# Mutations in a nanobody designed against a Clostridium scindens Hpt domain

The target is the Hpt domain-containing protein of Clostridium scindens.

Target sequence: MSVQEFYESIGVNYTDVLRRLGSEKFIEKYLKKMLDDGNYDILRQAVEKGDFPEAFRASHTLKGICLNLGLSTLSESSSMLTEELRDDPDGKKVRELFAKVEDDYKNITEGIRNILL

Starting nanobody, numbered sequentially along the chain: EVQLVESGGGLVQPGGSLRLSCAASGFTSGFNFRAWFRQAPGKEREFVAESFFVFPPDYGASVVGRFTMSRDDSKNTVYLQMNSLRAEDTAVYYCAATDGGFFFFPFSYWGQGTLVTVSS

The two are predicted to dock like this:
């Protein structure tokens, strides 16, 4: 799968991503680094434990990564979760929003692995 | 106006250590991409280290394992810890930045450099 096909599969205009990030080599490099980023696992564990301050920090960082890399599906779901976690989170709503983040994360990381093969 | 100012250069013996700093000022948004380059006399500029957002830094092959880049976004400052210095590390060290739209070449902003001399 090409980098362009990956971004198109998530509804993102690759030309806009390329203009913002400068080169396909840079994009591939940081997509690969996202596979090794620990913030999703920190978020998952924090939600499981009900540690919502820690979940907020991890979700906010994951959102930032996705915005910088143009990963709009995951940036949108992580943004919604971040806003719920920000002030007085409802545990049921947090788990519902996290389920969407989990689905988007799995789709994104599978897509990234298919580029790098 | 955006300014990058390097400091911490100097004379050091082989095997020694130095810590370089690069403070940024005069901007309205953060710099997601920061880098260090160096230029030895008579040679082309060489990539040393880069840091993008929250990702772990990346290093040039000649310095990996010996140099460590870090950043303090609250001070808009990046650091280069240089350990196990060798004569080959003698160069003017430059920091560089871009404001999130352009990466690799050209960087939008460059410091004036700080001289590191490694000599017995």
């Amino acid at each position: 799968m090409s980098v362009q096909e990956f971004y198109e599969s998530i509804g993102v205009n690759y030309t806009d991503v390329l203009r913002r990030l400068g080169s396909e080599k840079f994009i591939e490099k940081y997509l690969k680094k996202m596979l090794d980023d620990g913030n999703y696992d920190i978020l998952r564990q924090a939600v499981e434990k009900g540690d919502f301050p820690e979940a907020f920090r991890a979700s906010h960082t994951l959102k930032g990564i996705c915005l910088n890399l143009g990963l709009s599906t995951l940036s949108e779901s992580s943004s919604m979760l971040t806003e719920e976690l920000r002030d007085d989170p409802d545990g049921k709503k947090v788990r519902e929003l996290f389920a969407k983040v989990e689905d988007d994360y799995k789709n994104i990381t599978e897509g990234i692995r298919n580029i790098l093969l | 106006e955006v300014q990058l100012v390097e400091s911490g250069g100097g004379l050091v013996q082989p095997g020694g250590s130095l810590r370089l700093s690069c403070a940024a000022s005069g901007f309205t948004s953060g710099f997601n991409f920061r880098a260090w380059f160096r230029q030895a006399p008579g040679k082309e500029r060489e990539f040393v280290a880069e840091s993008f957002f929250v990702f772990p830094p990346d290093y040039g092959a000649s310095v990996v394992g010996r140099f460590t880049m870090s950043r303090d976004d609250s001070k808009n400052t990046v650091y280069l810890q240089m350990n196990s210095l060798r004569a080959e590390d003698t160069a003017v060290y430059y920091c560089a930045a871009t404001d999130g739209g352009f990466f690799f070449f050209p960087f939008s902003y460059w410091g004036q450099g700080t001289l590191v001399t490694v000599s017995s």

All structures and binding outcomes here come from computation, not measurement.

## Aromatic residues of the binding loops

The first mutant combines F53->W in CDR2 with G101->K and F105->W in CDR3, and is expected to bind more weakly than the starting design, its parent. Neither can be placed reliably on the target, so contacts cannot explain the difference.

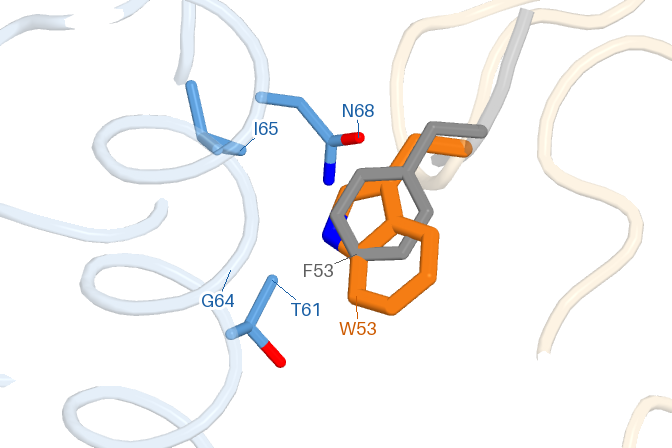
F53->W near target T61, G64, I65 and N68, with the old side chain gray, the new one orange and target residues blue. Throughout, dashed lines are the polar contacts of just the one model drawn; the text follows the consensus of the predictions, so the two can differ.

For F53->Y with F55->L, both in CDR2, predicted affinity falls. One ring gains a hydroxyl and the other becomes aliphatic, but the binding mode remains unresolved.

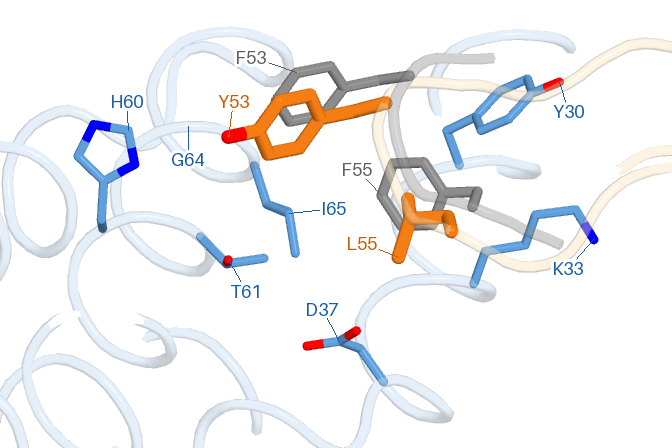
F53->Y and F55->L near target Y30, K33, G64 and I65.

Pairing F53->L with CDR3 F103->A makes little difference to modelled binding. With the complex still uncertain, this says little about whether either ring is dispensable, and the parent stays.

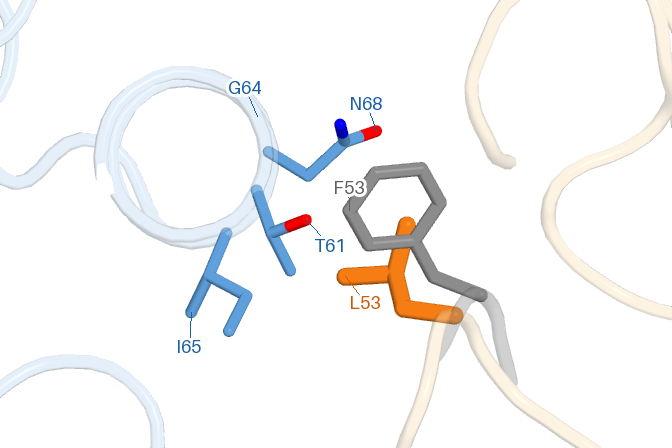
F53->L beside target T61, G64, I65 and N68.

The mutant with F33->Y in CDR1 and F103->I and P106->N in CDR3 is computed to be strongly beneficial. A credible complex now emerges: binder Y33 rests against target F26, binder I103 grazes target L21, and binder N106 has no lasting contact. Aromatic and branched side chains plausibly suit this hydrophobic patch, although no single mutation can be credited. All three enter the parent.

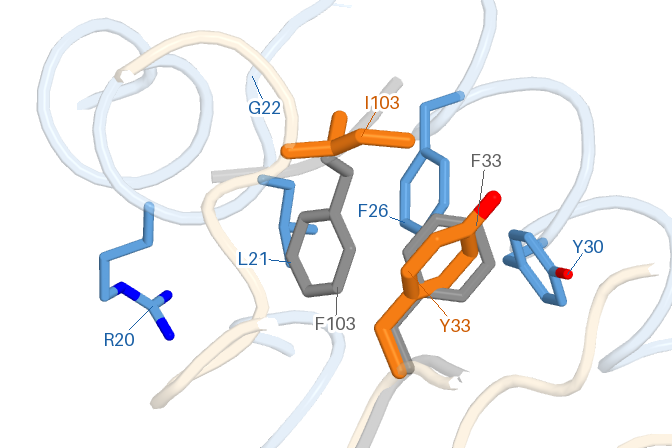
F33->Y and F103->I near target L21, F26 and Y30.

## CDR2 and the neighboring CDR3 positions

F52->L in CDR2 with F104->P in CDR3 is expected to weaken binding greatly. The parent's F52 lies against target F26, Y30, N68 and L69, while its F104 only brushes target L21 and G22. The mutant has no reliable placement. Leucine may fill the aromatic site poorly, or proline may distort CDR3.

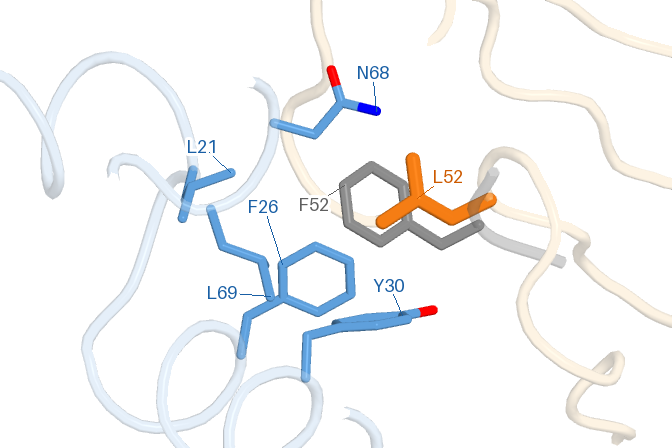
F52->L among target F26, Y30, N68 and L69.

For F105->W alone, predicted affinity stays about the same. Faint contacts with target R19 and G22 give way to firmer packing on G22, in a target loop. The larger ring apparently gains little there and is not kept.

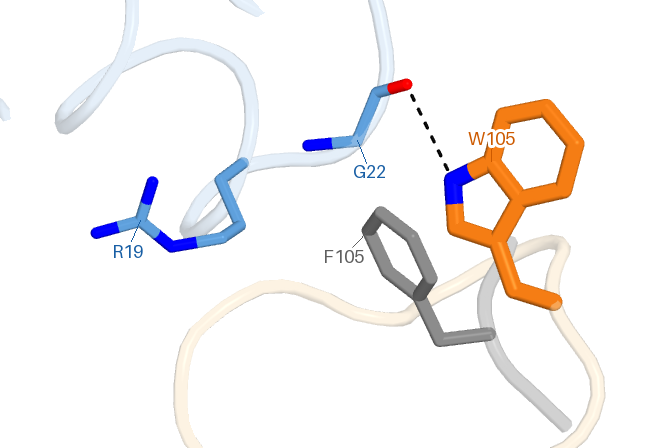
F105->W beside target R19 and G22.

Combining F52->Y, V54->S and F55->T severely hurts modelled binding. Alongside the contacts of F52, the parent's V54 covers target T61 and I65, and its F55 meets target Y30, K33 and I65. The mutant no longer docks convincingly. Three new hydroxyls and a lost ring probably suit this largely nonpolar helical surface poorly.

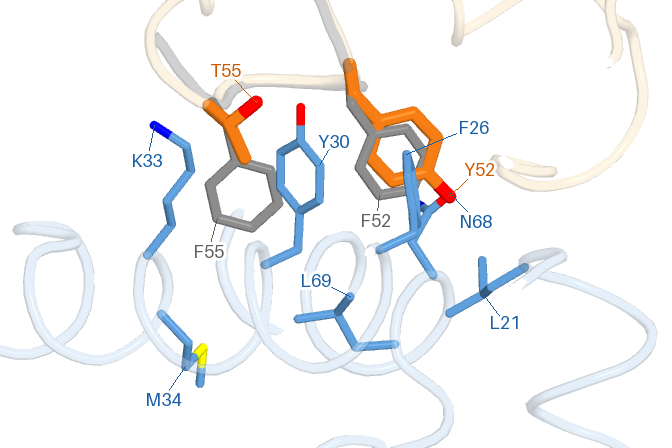
F52->Y and F55->T, overlaid on the parent's pose, near target F26, Y30, K33 and N68.

The F53->S and F102->D mutant is computed to be detrimental. Binder F53 packs against target G64, I65 and N68, whereas serine offers only a hydrogen bond to N68. In CDR3, F102 lies along target R20, but aspartate makes no stable contact despite its complementary charge. One hydrogen bond seems insufficient to replace the packing of two rings.

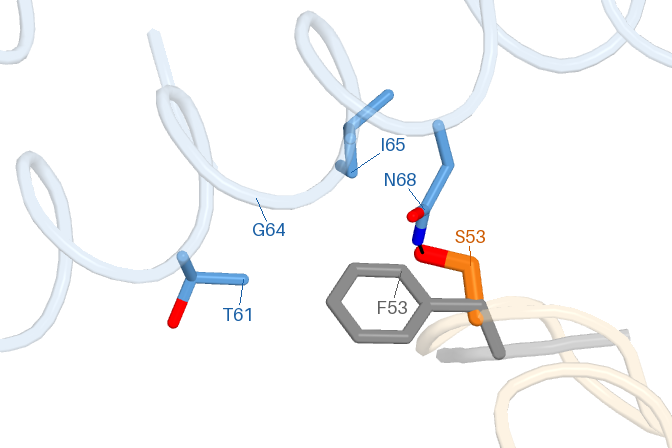
F53->S beside target G64, I65 and N68.

F53->Y with D58->F is expected to weaken binding sharply. The mutant has no dependable pose. Phenylalanine cannot form the salt bridges that binder D58 makes with target K29 and K33, and tyrosine adds a hydroxyl to the ring lying over target G64. Either change could be responsible.

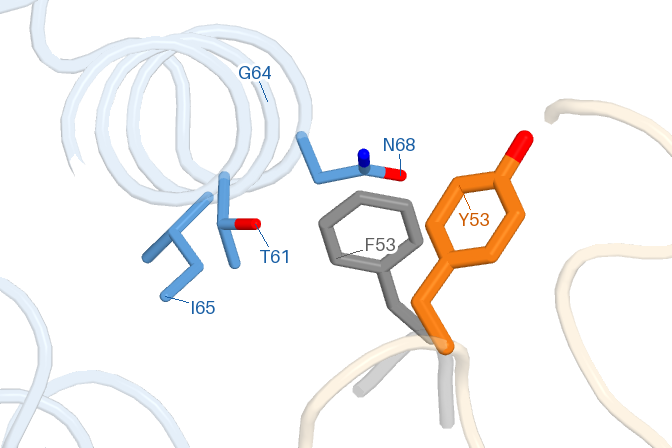
F53->Y, overlaid on the parent's pose, near target G64, I65 and N68.

For F53->E alone, predicted affinity drops steeply. The ring on target G64, I65 and N68 is gone, and the binding mode becomes uncertain. Glycine leaves a flat patch on a helix, which a phenyl ring probably covers far better than a carboxylate that is costly to bury.

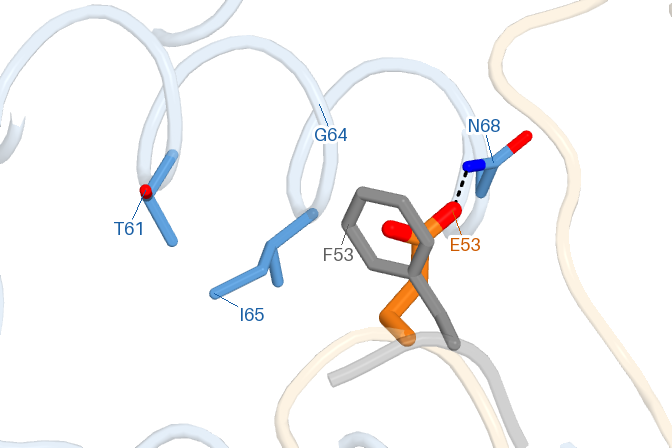
F53->E beside target T61, G64, I65 and N68.

## CDR1 and CDR3 around position 53 of CDR2

Pairing G30->S in CDR1 with F105->L in CDR3 helps modelled binding, and both are carried forward. Binder position 30 has no persistent contact before or after, and leucine gives up the ring's faint contacts with target R19 and G22. The contacts do not explain the gain.

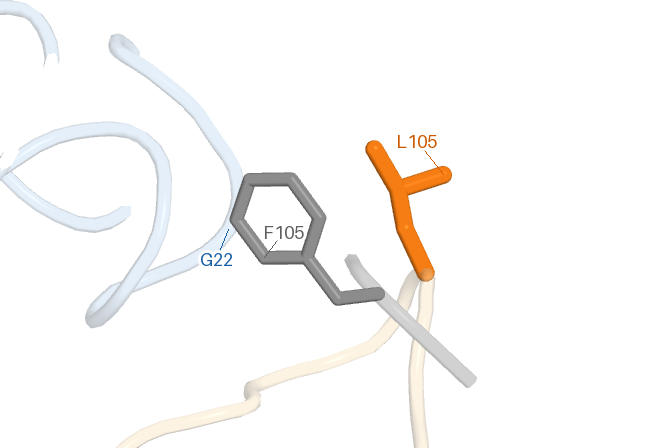
F105->L near target G22, with the parent overlaid on the mutant's pose.

The mutant carrying Y33->W, F53->W and G101->N is computed to be strongly detrimental. In the parent, Y33 and F53 already sit against the target helices, at F26 and around G64 respectively, while binder G101 skims target R19 and R20. The mutant cannot be placed with confidence, perhaps because the bulkier indoles fit those sites poorly.

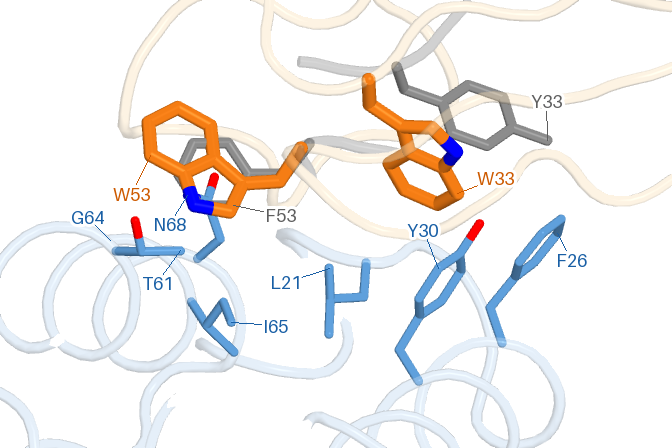
Y33->W and F53->W near target F26, Y30, G64 and I65.

F104->G alone is expected to strengthen binding, and this mutant becomes the parent. The old ring only grazes target F26, and glycine makes no lasting contact. Removing a marginal side chain, or freeing the backbone, may let CDR3 settle more favorably.

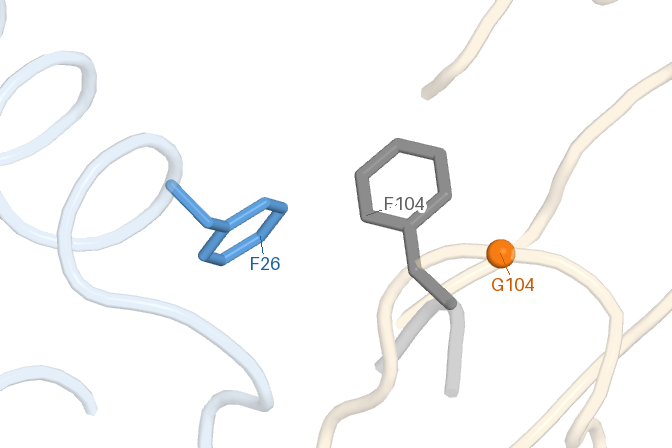
F104->G beside target F26.

For F53->V with F102->M and I103->S, predicted affinity falls greatly. Valine retains target I65 and N68 but loses G64, and serine abandons the isoleucine's packing on target L21 and F26. Methionine remains peripheral, brushing target R19 as well as R20. Binder F52 gains contact with target L69, which apparently cannot offset the lost hydrophobic coverage.

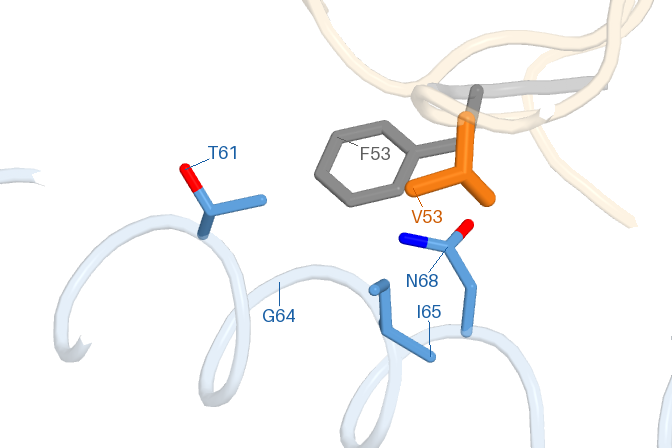
F53->V beside target G64, I65 and N68.

On its own, F53->W badly hurts modelled binding. Tryptophan keeps target G64 and I65 but loses N68. Elsewhere, binder E50 stops packing against target Y30, although binder D58 gains a salt bridge to target K33. The larger ring seems to shift CDR2, suggesting that shape matters here as well as aromatic character.

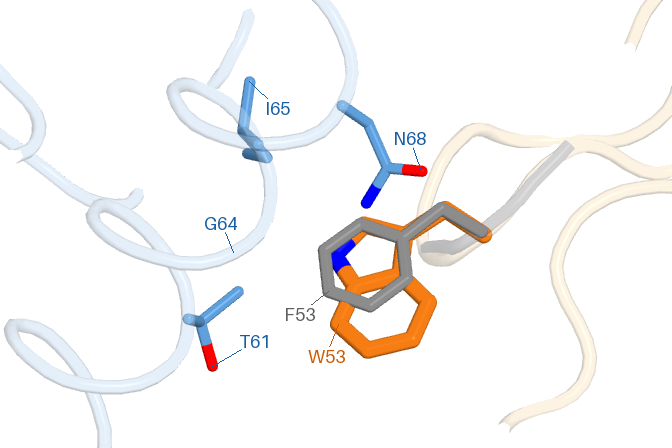
F53->W beside target T61, G64, I65 and N68.

## The aromatic patch and the interface rim

The Y33->F, F52->L and P56->R mutant is computed to be highly detrimental. The parent's Y33 contacts target F26, its F52 meets target F26, Y30 and N68, and its P56 lightly touches target K33. No trustworthy complex remains. Losing the F52 ring is a plausible cause, but so is placing arginine near a lysine or removing the Y33 hydroxyl.

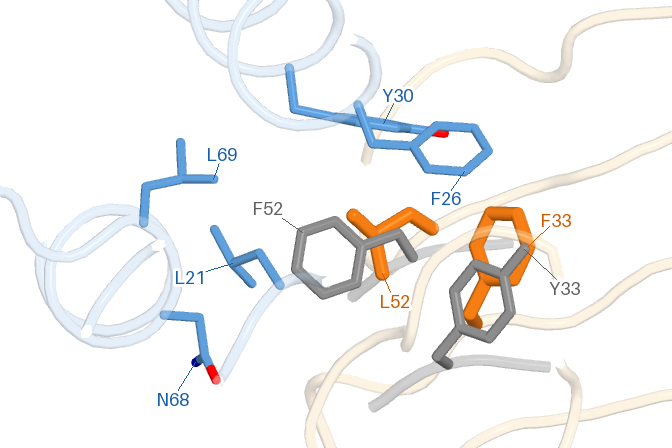
Y33->F and F52->L near target F26, Y30 and N68.

P56->A with L105->W is expected to weaken binding greatly. Alanine preserves the slight contact with target K33. Unlike leucine, tryptophan packs against target R20 and L21 and hydrogen-bonds to the R20 backbone. Binder D58 also gains contacts with target K29 and K33, while binder E50 loses its packing on target Y30. Since tryptophan at 105 is roughly neutral in an earlier parent, the loss of proline's rigidity in CDR2 may be responsible, though this is not isolated.

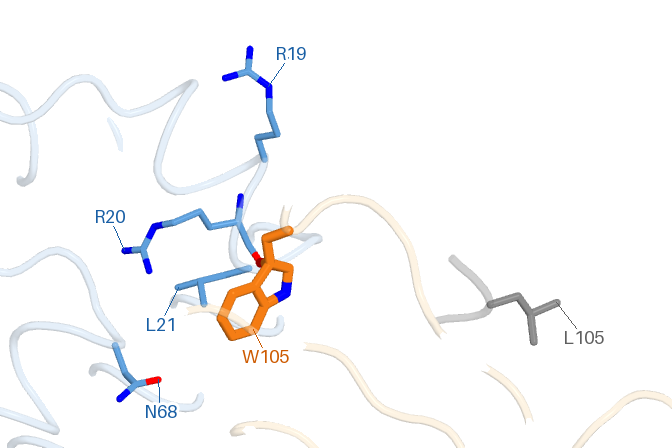
L105->W near target R19, R20 and L21, with the parent overlaid on the mutant's pose.

For G101->K alone, predicted affinity declines. Glycine lightly touches target R20 and L21, and lysine only skims target R19 and R20. A positive charge near these arginines may be unfavorable, or CDR3 may need glycine's flexibility.

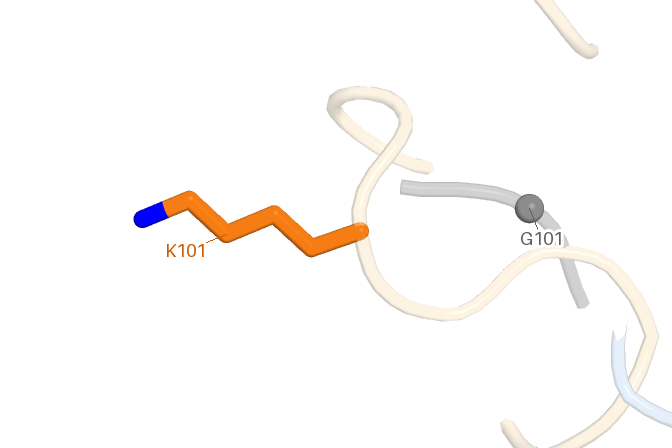
G101->K, with the parent overlaid on the mutant's pose and no target residue close enough to draw.

## The assembled interface

The best design carries G30->S, F33->Y, F103->I, F104->G, F105->L and P106->N. It is predicted to bind far better than the starting nanobody, with moderate confidence in the modelled interface.

Final sequence: EVQLVESGGGLVQPGGSLRLSCAASGFTSSFNYRAWFRQAPGKEREFVAESFFVFPPDYGASVVGRFTMSRDDSKNTVYLQMNSLRAEDTAVYYCAATDGGFIGLNFSYWGQGTLVTVSS

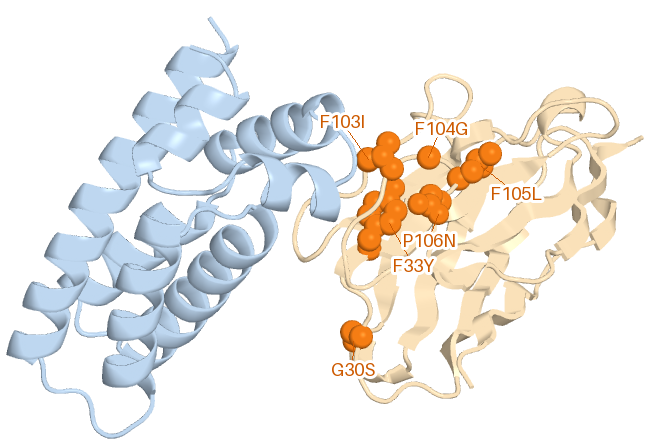
The final complex, with the target pale blue, the binder pale orange and side chains that differ from the start as orange spheres.

The predictions favor a binder that lays a hydrophobic CDR2 across the target helices. Binder F52 and F55 both meet target Y30, V54 covers target T61 and I65, and F53 lies over target G64, I65 and N68. The case for phenylalanine is clearest at position 53, where glutamate and tryptophan each cause a large predicted loss on their own.

Binder Y33 and I103 extend this surface, with an aromatic ring on target F26 and a branched hydrophobe on target L21 and F26. Polar contacts complete it: acidic binder residues E50 and D58 pair with target K29, E50 hydrogen-bonds to target Y30, and binder N32 to target N68, although none of these is tested alone.

The predictions disfavor lysine at binder position 101 and combinations that make the CDR2 core smaller or more polar or replace P56 or D58. At the CDR3 rim they favor glycine over phenylalanine at 104, and show no benefit from a larger ring at 105, even when it adds contacts.